# Substitutions in a minibinder against a LytR/CpsA/Psr regulator domain

The target was the LytR/CpsA/Psr regulator C-terminal domain-containing protein from Nocardiaceae.

Target sequence: MPPSSTTAPPTTTPAPTTPTGAAAKSVPVRVLNNSMIAGLAGKTANQLTAEGWNVVETGNYPGVNIPKTTVYYGNSAGDKEAGLAIAQELGITAEPKSSGLGESSPGVTVIVTGN

Starting minibinder: SEDEGLSEEERNRRNQRLAARIVKAGEKSPKALEALERYEPDPDVKQSERDYRRLLKLFRKIVAGEASPHTKRIALMYLANNPKMSEAIAKALD

Co-folded model of the target and the binder:
Amino acid sequence: MPPSSTTAPPTTTPAPTTPTGAAAKSVPVRVLNNSMIAGLAGKTANQLTAEGWNVVETGNYPGVNIPKTTVYYGNSAGDKEAGLAIAQELGITAEPKSSGLGESSPGVTVIVTGN
Amino acid sequence: SEDEGLSEEERNRRNQRLAARIVKAGEKSPKALEALERYEPDPDVKQSERDYRRLLKLFRKIVAGEASPHTKRIALMYLANNPKMSEAIAKALD
């Protein structure tokens, strides 16, 4: 019997429309204050929660001084999409956690400084 | 009506001055550490207990004369961001 030659299916996958929001909004978000201005993390966390983000922690960041408020995203699925979306909503920059925080834990961390 | 933005900024400056006073007191005497050791963080604020434990470790280094400039910066941040705790410590120093 000749062949079921297995022709590769055509790879015409429509460009994925990225329906954001729901999947990216399940990404865990931490909001940490790196400044001496009380309440900054809570204010940002409240805003992000009201916008539907999954804020799982607020607190203070005891690491190196970060001069401007910045969004740091991890390498797990959805982390970059969530980080970029959060940064756009806040009007600030997003960077990988690996380059900015020296770590790659899952999720998004927003470091607020008042700048 | 406008938010009390100037009042908030003045409160932040007061909190920072208070934090600086407490760290300076810790460099000169164990009294601020003793007040910190007696402080009970608000159980309804998770951040408060976490910050308290971290500050306690750092403040012991300050009193021992072993704190780096980075250690003092982080202690100042914890004090400024926890004004109820800082006010209680400062009151005990009076």

Nothing was tested at the bench, so every structure and every change in binding described here is a model's prediction.

## Round 1: Q16S + R50E

Q16S + R50E was predicted to diminish binding greatly relative to the starting design, the initial reference. Binder Gln16, in helix 1, had rested against target Met36 and hydrogen-bonded to its backbone, while Arg50, in helix 3, had formed a salt bridge with target Glu57. The variant could not be placed reliably on the target. Serine may be too short to reach Met36, and glutamate would repel Glu57, but the two effects could not be separated.

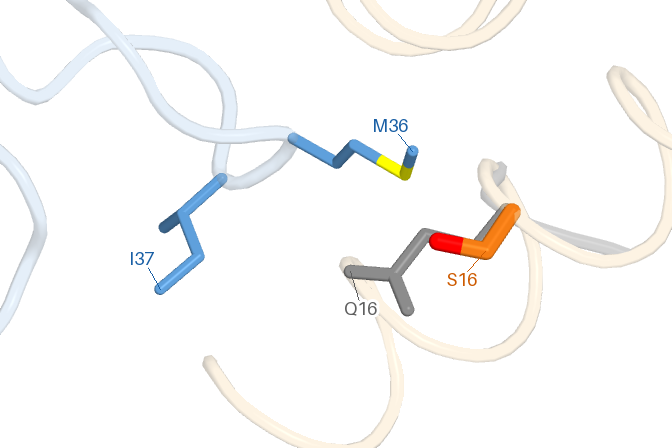
Q16S near target Met36 and Ile37, with the variant laid onto the earlier pose, the old side chain gray, the new one orange and target residues blue. In every panel, a dashed line is a polar contact in that particular model; a bond that most other predictions lack is treated as absent in the text.

## Round 2: R73Q

The R73Q variant ranked far worse than the reference. From helix 4, binder Arg73 had hydrogen-bonded to the backbone of target Asn34 and to Asn65, against which it also lay. With glutamine, no dependable binding mode emerged, suggesting that a shorter, neutral amide could not replace arginine's reach and multiple hydrogen-bond donors.

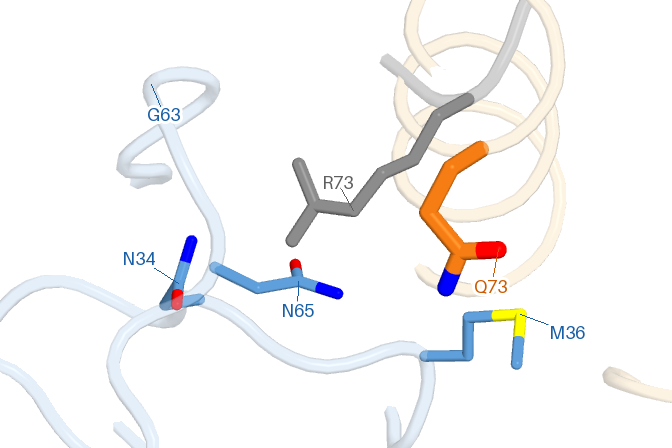
R73Q with target Asn34, Met36, Gly63 and Asn65.

## Round 3: D51F + I74M

With D51F + I74M, the design was expected to be a much weaker binder. Binder Asp51, in helix 3, had hydrogen-bonded to target Asn60, and Ile74, in helix 4, had leaned on target Pro62. The model found no convincing complex. Phenylalanine cannot make that hydrogen bond and methionine is more flexible than isoleucine, so either substitution might have contributed.

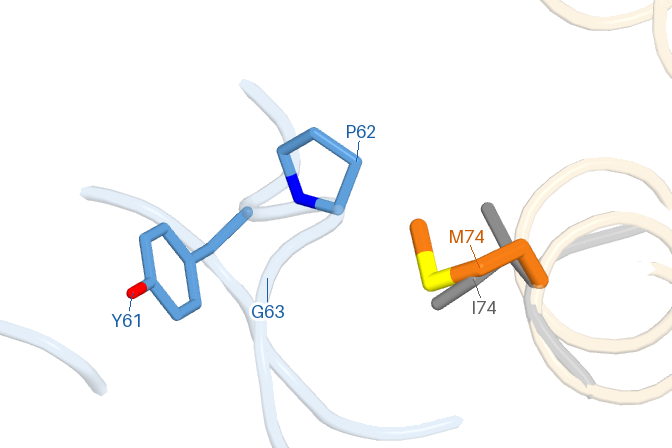
I74M near target Tyr61, Pro62 and Gly63, with the variant laid onto the earlier pose.

## Round 4: L76G

L76G was predicted to diminish binding sharply. Binder Leu76, in helix 4, had made hydrophobic contact with target Met36, and without it the binder's placement became uncertain. Glycine offers no side chain to cover the methionine and also tends to destabilize helices, either of which could account for the loss.

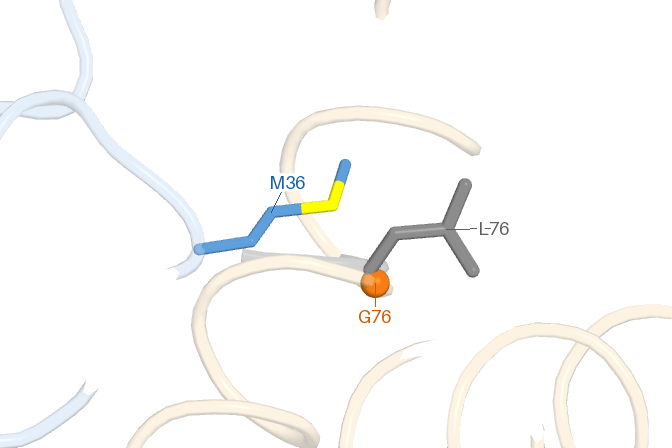
L76G beside target Met36, with the variant laid onto the earlier pose.

## Round 5: Q47M

Q47M also ranked far below the reference. Binder Gln47, in the loop before helix 3, had sat against Gly59 in a target strand. The methionine variant had no trustworthy pose. An exposed strand backbone may suit a polar neighbor better, although the original contact hardly explained so large a drop.

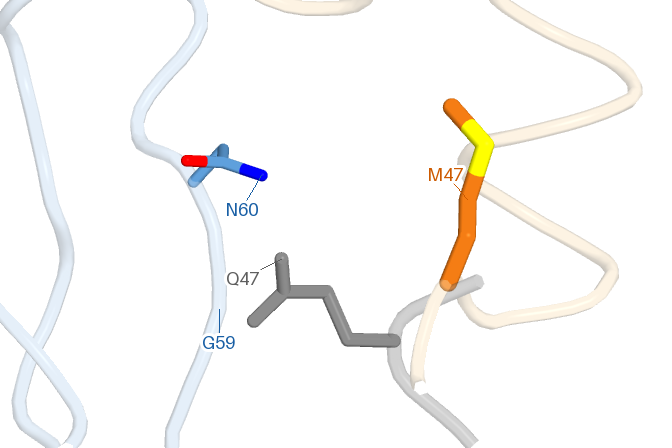
Q47M near target Gly59 and Asn60, with the variant laid onto the earlier pose.

## Round 6: Q16M

The Q16M design was expected to be a weaker binder. Binder Met16 kept glutamine's contact with target Met36 and added Ala38, but could not hydrogen-bond to the backbone, and the binder shifted. Its Glu9 now touched target Gly39, and its Asn12 bonded to Asn60 and the Gly39 backbone.

The move cost the salt bridges from binder Glu8 to target Lys43 and from Arg50 to Glu57, along with the bond from Asp51 to Asn60. The Gln16 amide therefore seemed to help hold the binder in register. The starting design remained the reference.

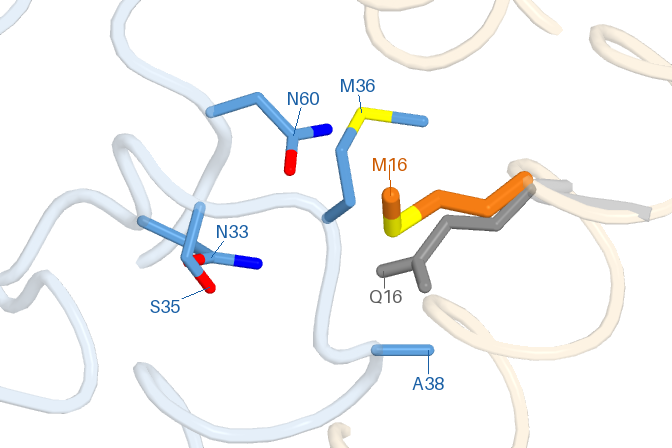
Q16M with target Asn33, Ser35, Met36, Ala38 and Asn60, with the old binder laid onto the new pose.

## Round 7: H70N

H70N was predicted to boost binding and became the reference. In helix 4, binder His70 had only grazed target Pro62 and Gly63, and Asn70 was similarly marginal beside Gly63 and Asn65. Further along the helix, Asn81 gave up hydrogen bonds to target Asn60 and the Ala38 backbone, bonding to Asn33 and resting on Asn60 instead. A smaller residue may have let the helix settle differently, but these contacts did not clearly explain the gain.

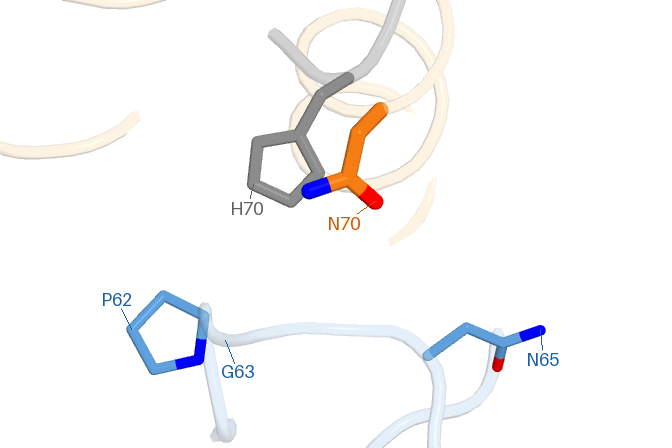
H70N with target Pro62, Gly63 and Asn65.

## Round 8: M77F

M77F ranked worse than the new reference and was dropped. Binder Met77, in helix 4, had fitted against target Asn34 and Asn60. Phenylalanine retained these and also reached Asn33, Ser35, Met36 and Pro62, yet binder Leu76 lost Met36 and Arg73 no longer lay against Asn65. The rigid ring apparently made its contacts at its neighbors' expense, showing that touching more of a target need not mean a better fit.

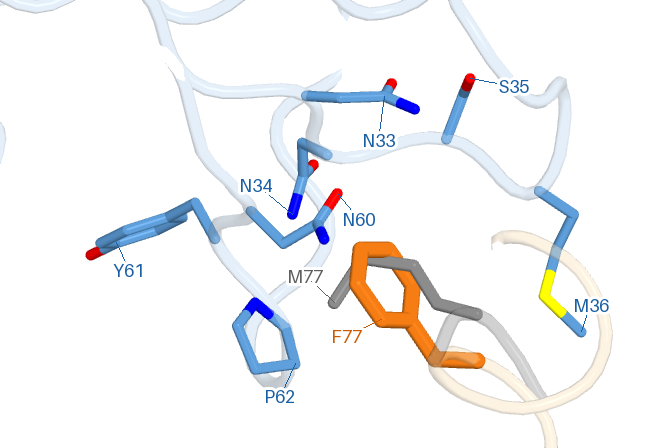
M77F among target Asn33, Asn34, Ser35, Met36, Asn60 and Pro62.

## Round 9: Q47N

Q47N was expected to make a stronger binder and joined H70N in the reference. Where binder Gln47 had simply touched target Gly59, the shorter Asn47 hydrogen-bonded to the backbone of Thr58. Binder Lys46 also bonded to Thr58, Met77 reached target Tyr61, and Asn81 regained its bond to the Ala38 backbone. Taken with Q47M, this suggested that the strand favored a polar group at just the right distance.

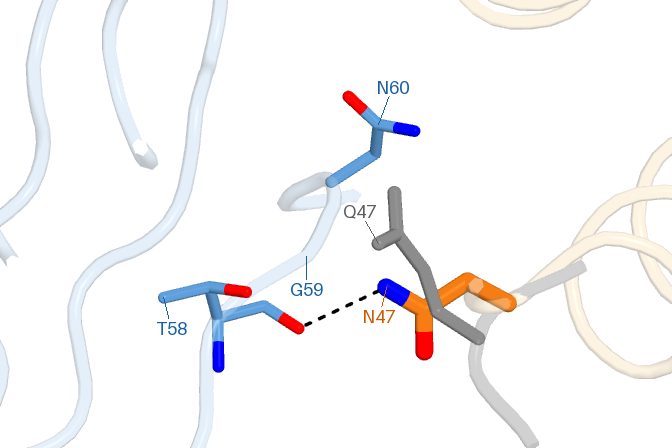
Q47N beside target Thr58, Gly59 and Asn60.

## Round 10: R54E + I74L

The pair R54E + I74L ranked better, and both were carried into the reference. In helix 3, binder Arg54 had lain against target Pro62, which Glu54 only brushed, while Leu74 preserved isoleucine's contact with that proline. Binder Met77 lost target Tyr61, Tyr78 lost Pro62, and Asn81 again lost its Ala38 bond. The contacts thus did not explain the improvement, and neither substitution could be credited alone.

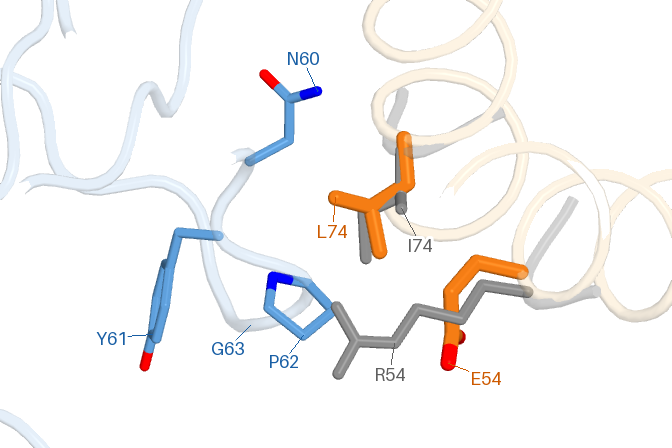
I74L and R54E with target Asn60, Tyr61, Pro62 and Gly63.

## Round 11: M77F + N81Q

Together, M77F + N81Q were predicted to diminish binding severely. In the reference, binder Met77 sat against target Asn34 and Ser35, while Asn81 bonded to Asn33 and the Ser35 backbone and rested on Asn60. The variant yielded no credible complex. Enlarging residues a helical turn apart may have crowded this patch, though M77F had already been unfavorable alone, leaving glutamine's share uncertain.

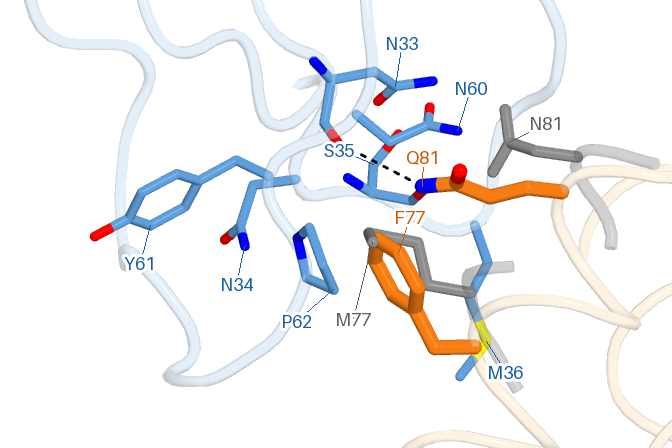
M77F and N81Q among target Asn33, Asn34, Ser35, Met36, Asn60 and Pro62.

## Round 12: A32T + N81R

A32T + N81R ranked far worse than the reference. Binder Ala32, in helix 2, had no consistent contact with the target, whereas Asn81 had nestled among target Asn33, Ser35 and Asn60. No pose was well supported afterward. A long, charged arginine in that space was the likelier cause, but threonine might also have disturbed the binder's fold.

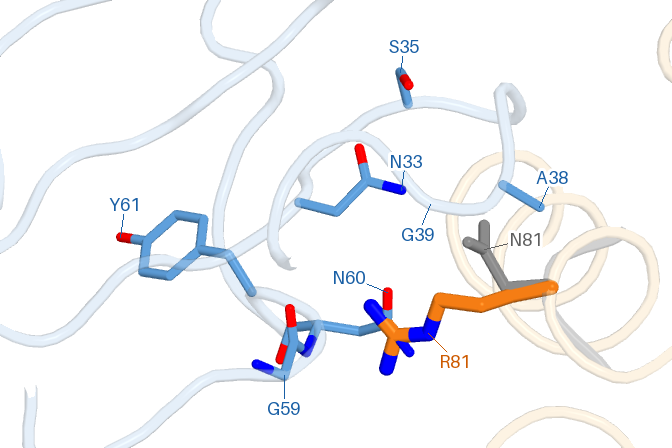
N81R near target Asn33, Ser35, Ala38 and Asn60, with the variant laid onto the earlier pose.

## Round 13: K46L + M77F

A much weaker binder was expected from K46L + M77F. In the binder's loop, Leu46 lost lysine's hydrogen bond to target Thr58 and merely skimmed Gly42 and Thr58. Phe77 added target Asn60 and Pro62 to methionine's contacts with Asn34 and Ser35.

Although binder Arg73 gained a bond to the Pro62 backbone, Gln16, Asn47 and Asn70 lost theirs to the backbones of target Met36, Thr58 and Gly63, respectively. Extra aromatic packing again coincided with losses elsewhere, though K46L may have shared the blame.

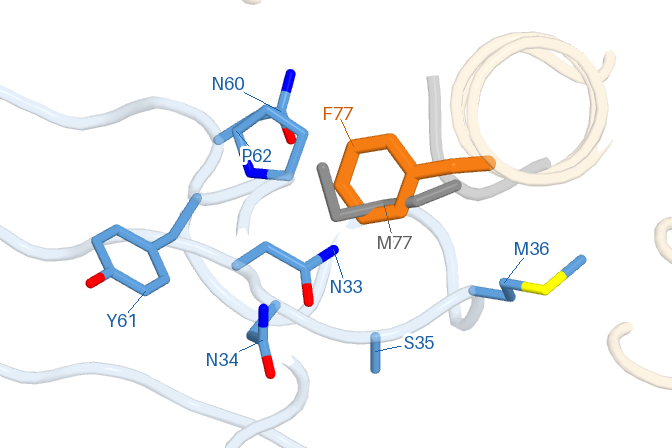
M77F with target Asn34, Ser35, Asn60 and Pro62.

## Round 14: R73Q

Made on the updated reference, R73Q was predicted to diminish binding drastically. Binder Arg73 now bonded to the backbones of target Gly63 and Val64 while still lying against Asn65. Glutamine once more left the binding mode unresolved. Arginine's partners had changed since round 2, but its long, donor-rich side chain appeared just as important.

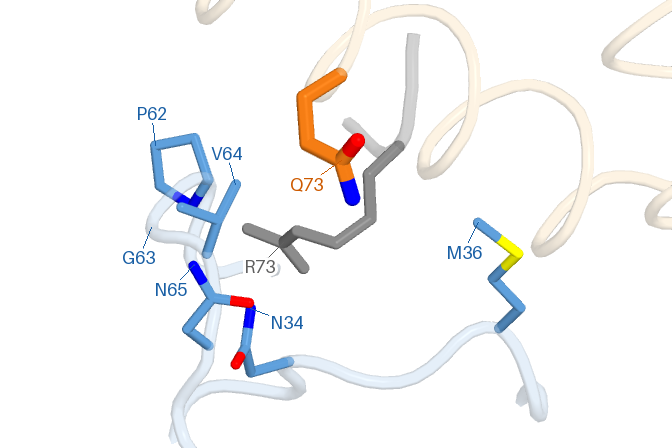
R73Q with target Asn34, Pro62, Gly63, Val64 and Asn65.

## Round 15: A19V + R50H

The A19V + R50H variant ranked far worse. In helix 1, binder Val19 stayed at the fringe of target Met36, as alanine had. His50, shorter than arginine and mostly neutral, lost the salt bridge to target Glu57 and found no steady replacement. Binder Gln16 also lost its bond to the Met36 backbone. The missing charge pair was a plausible cause, but valine could have nudged nearby Gln16.

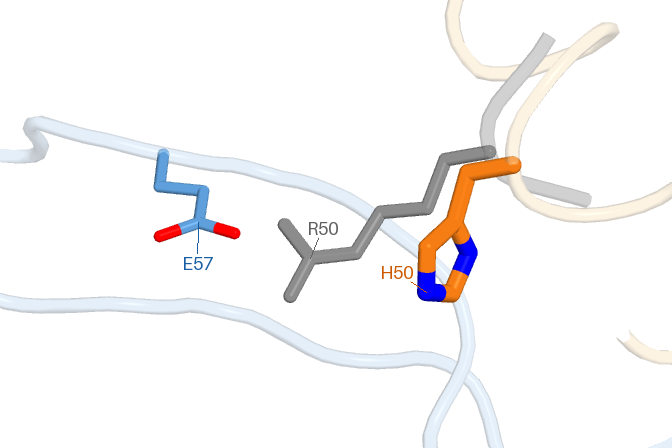
R50H beside target Glu57.

## Round 16: N81Y

N81Y was expected to leave a far weaker binder. The bonds from binder Asn81 to target Asn33 and Ser35 and its contact with Asn60 gave way to a complex the model could not settle on. This lone substitution implicated position 81 directly. Tyrosine, glutamine and arginine are all larger than asparagine, so the site probably had room only for a compact side chain.

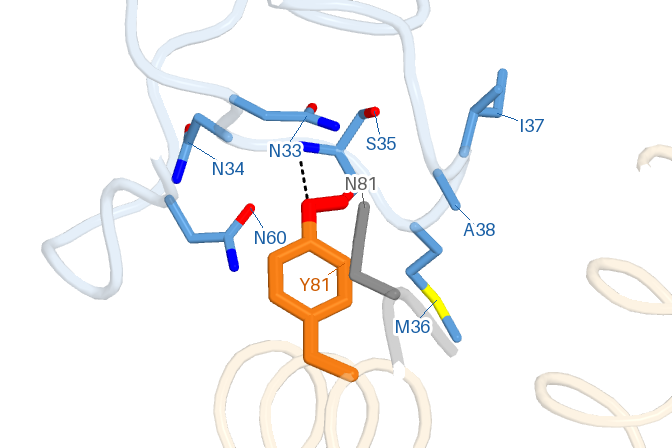
N81Y among target Asn33, Ser35, Met36, Ala38 and Asn60.

## The resulting design

The best design was the reference from round 10, carrying Q47N + R54E + H70N + I74L. It ranked far better than the start, and its interface was predicted with confidence.

Final minibinder: SEDEGLSEEERNRRNQRLAARIVKAGEKSPKALEALERYEPDPDVKNSERDYRELLKLFRKIVAGEASPNTKRLALMYLANNPKMSEAIAKALD

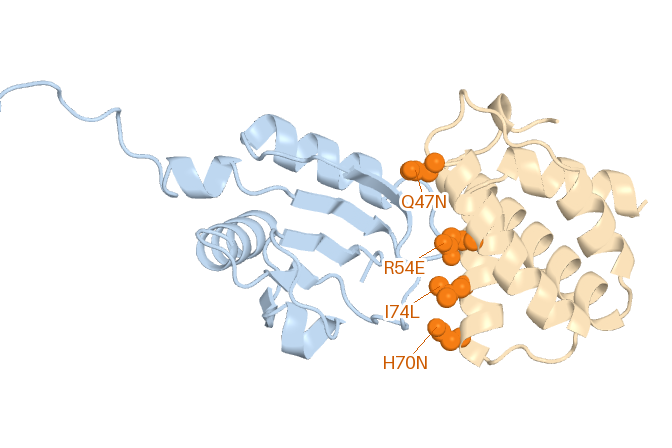
The whole final complex, with the target pale blue, the binder pale orange and side chains that differ from the start as orange spheres.

## What the predictions favored against this target

The predictions favored well-placed polar side chains facing the target's exposed backbone. Binder Gln16 bonded to target Met36, Asn47 to Thr58, Asn70 to Gly63, Arg73 to Gly63 and Val64, and Asn81 to Ser35 as well as to Asn33. Length appeared to matter, with a long arginine preferred at 73 and compact asparagines at 47, 70 and 81.

Hydrophobic contact came mainly from helix 4, with Leu76 and Ala80 on target Met36, Leu74 on Pro62, Tyr78 on Asn60, and a flexible Met77 against Asn34 and Ser35. Binder Glu8 and Arg50 complemented the charges of target Lys43 and Glu57, while Lys46 and Asp51 bonded to Thr58 and Asn60, although none of these was changed in isolation.

The changes to avoid, by these predictions, were methionine at 16 or 47, glutamine at 73, glycine at 76, phenylalanine at 77 and larger residues at 81.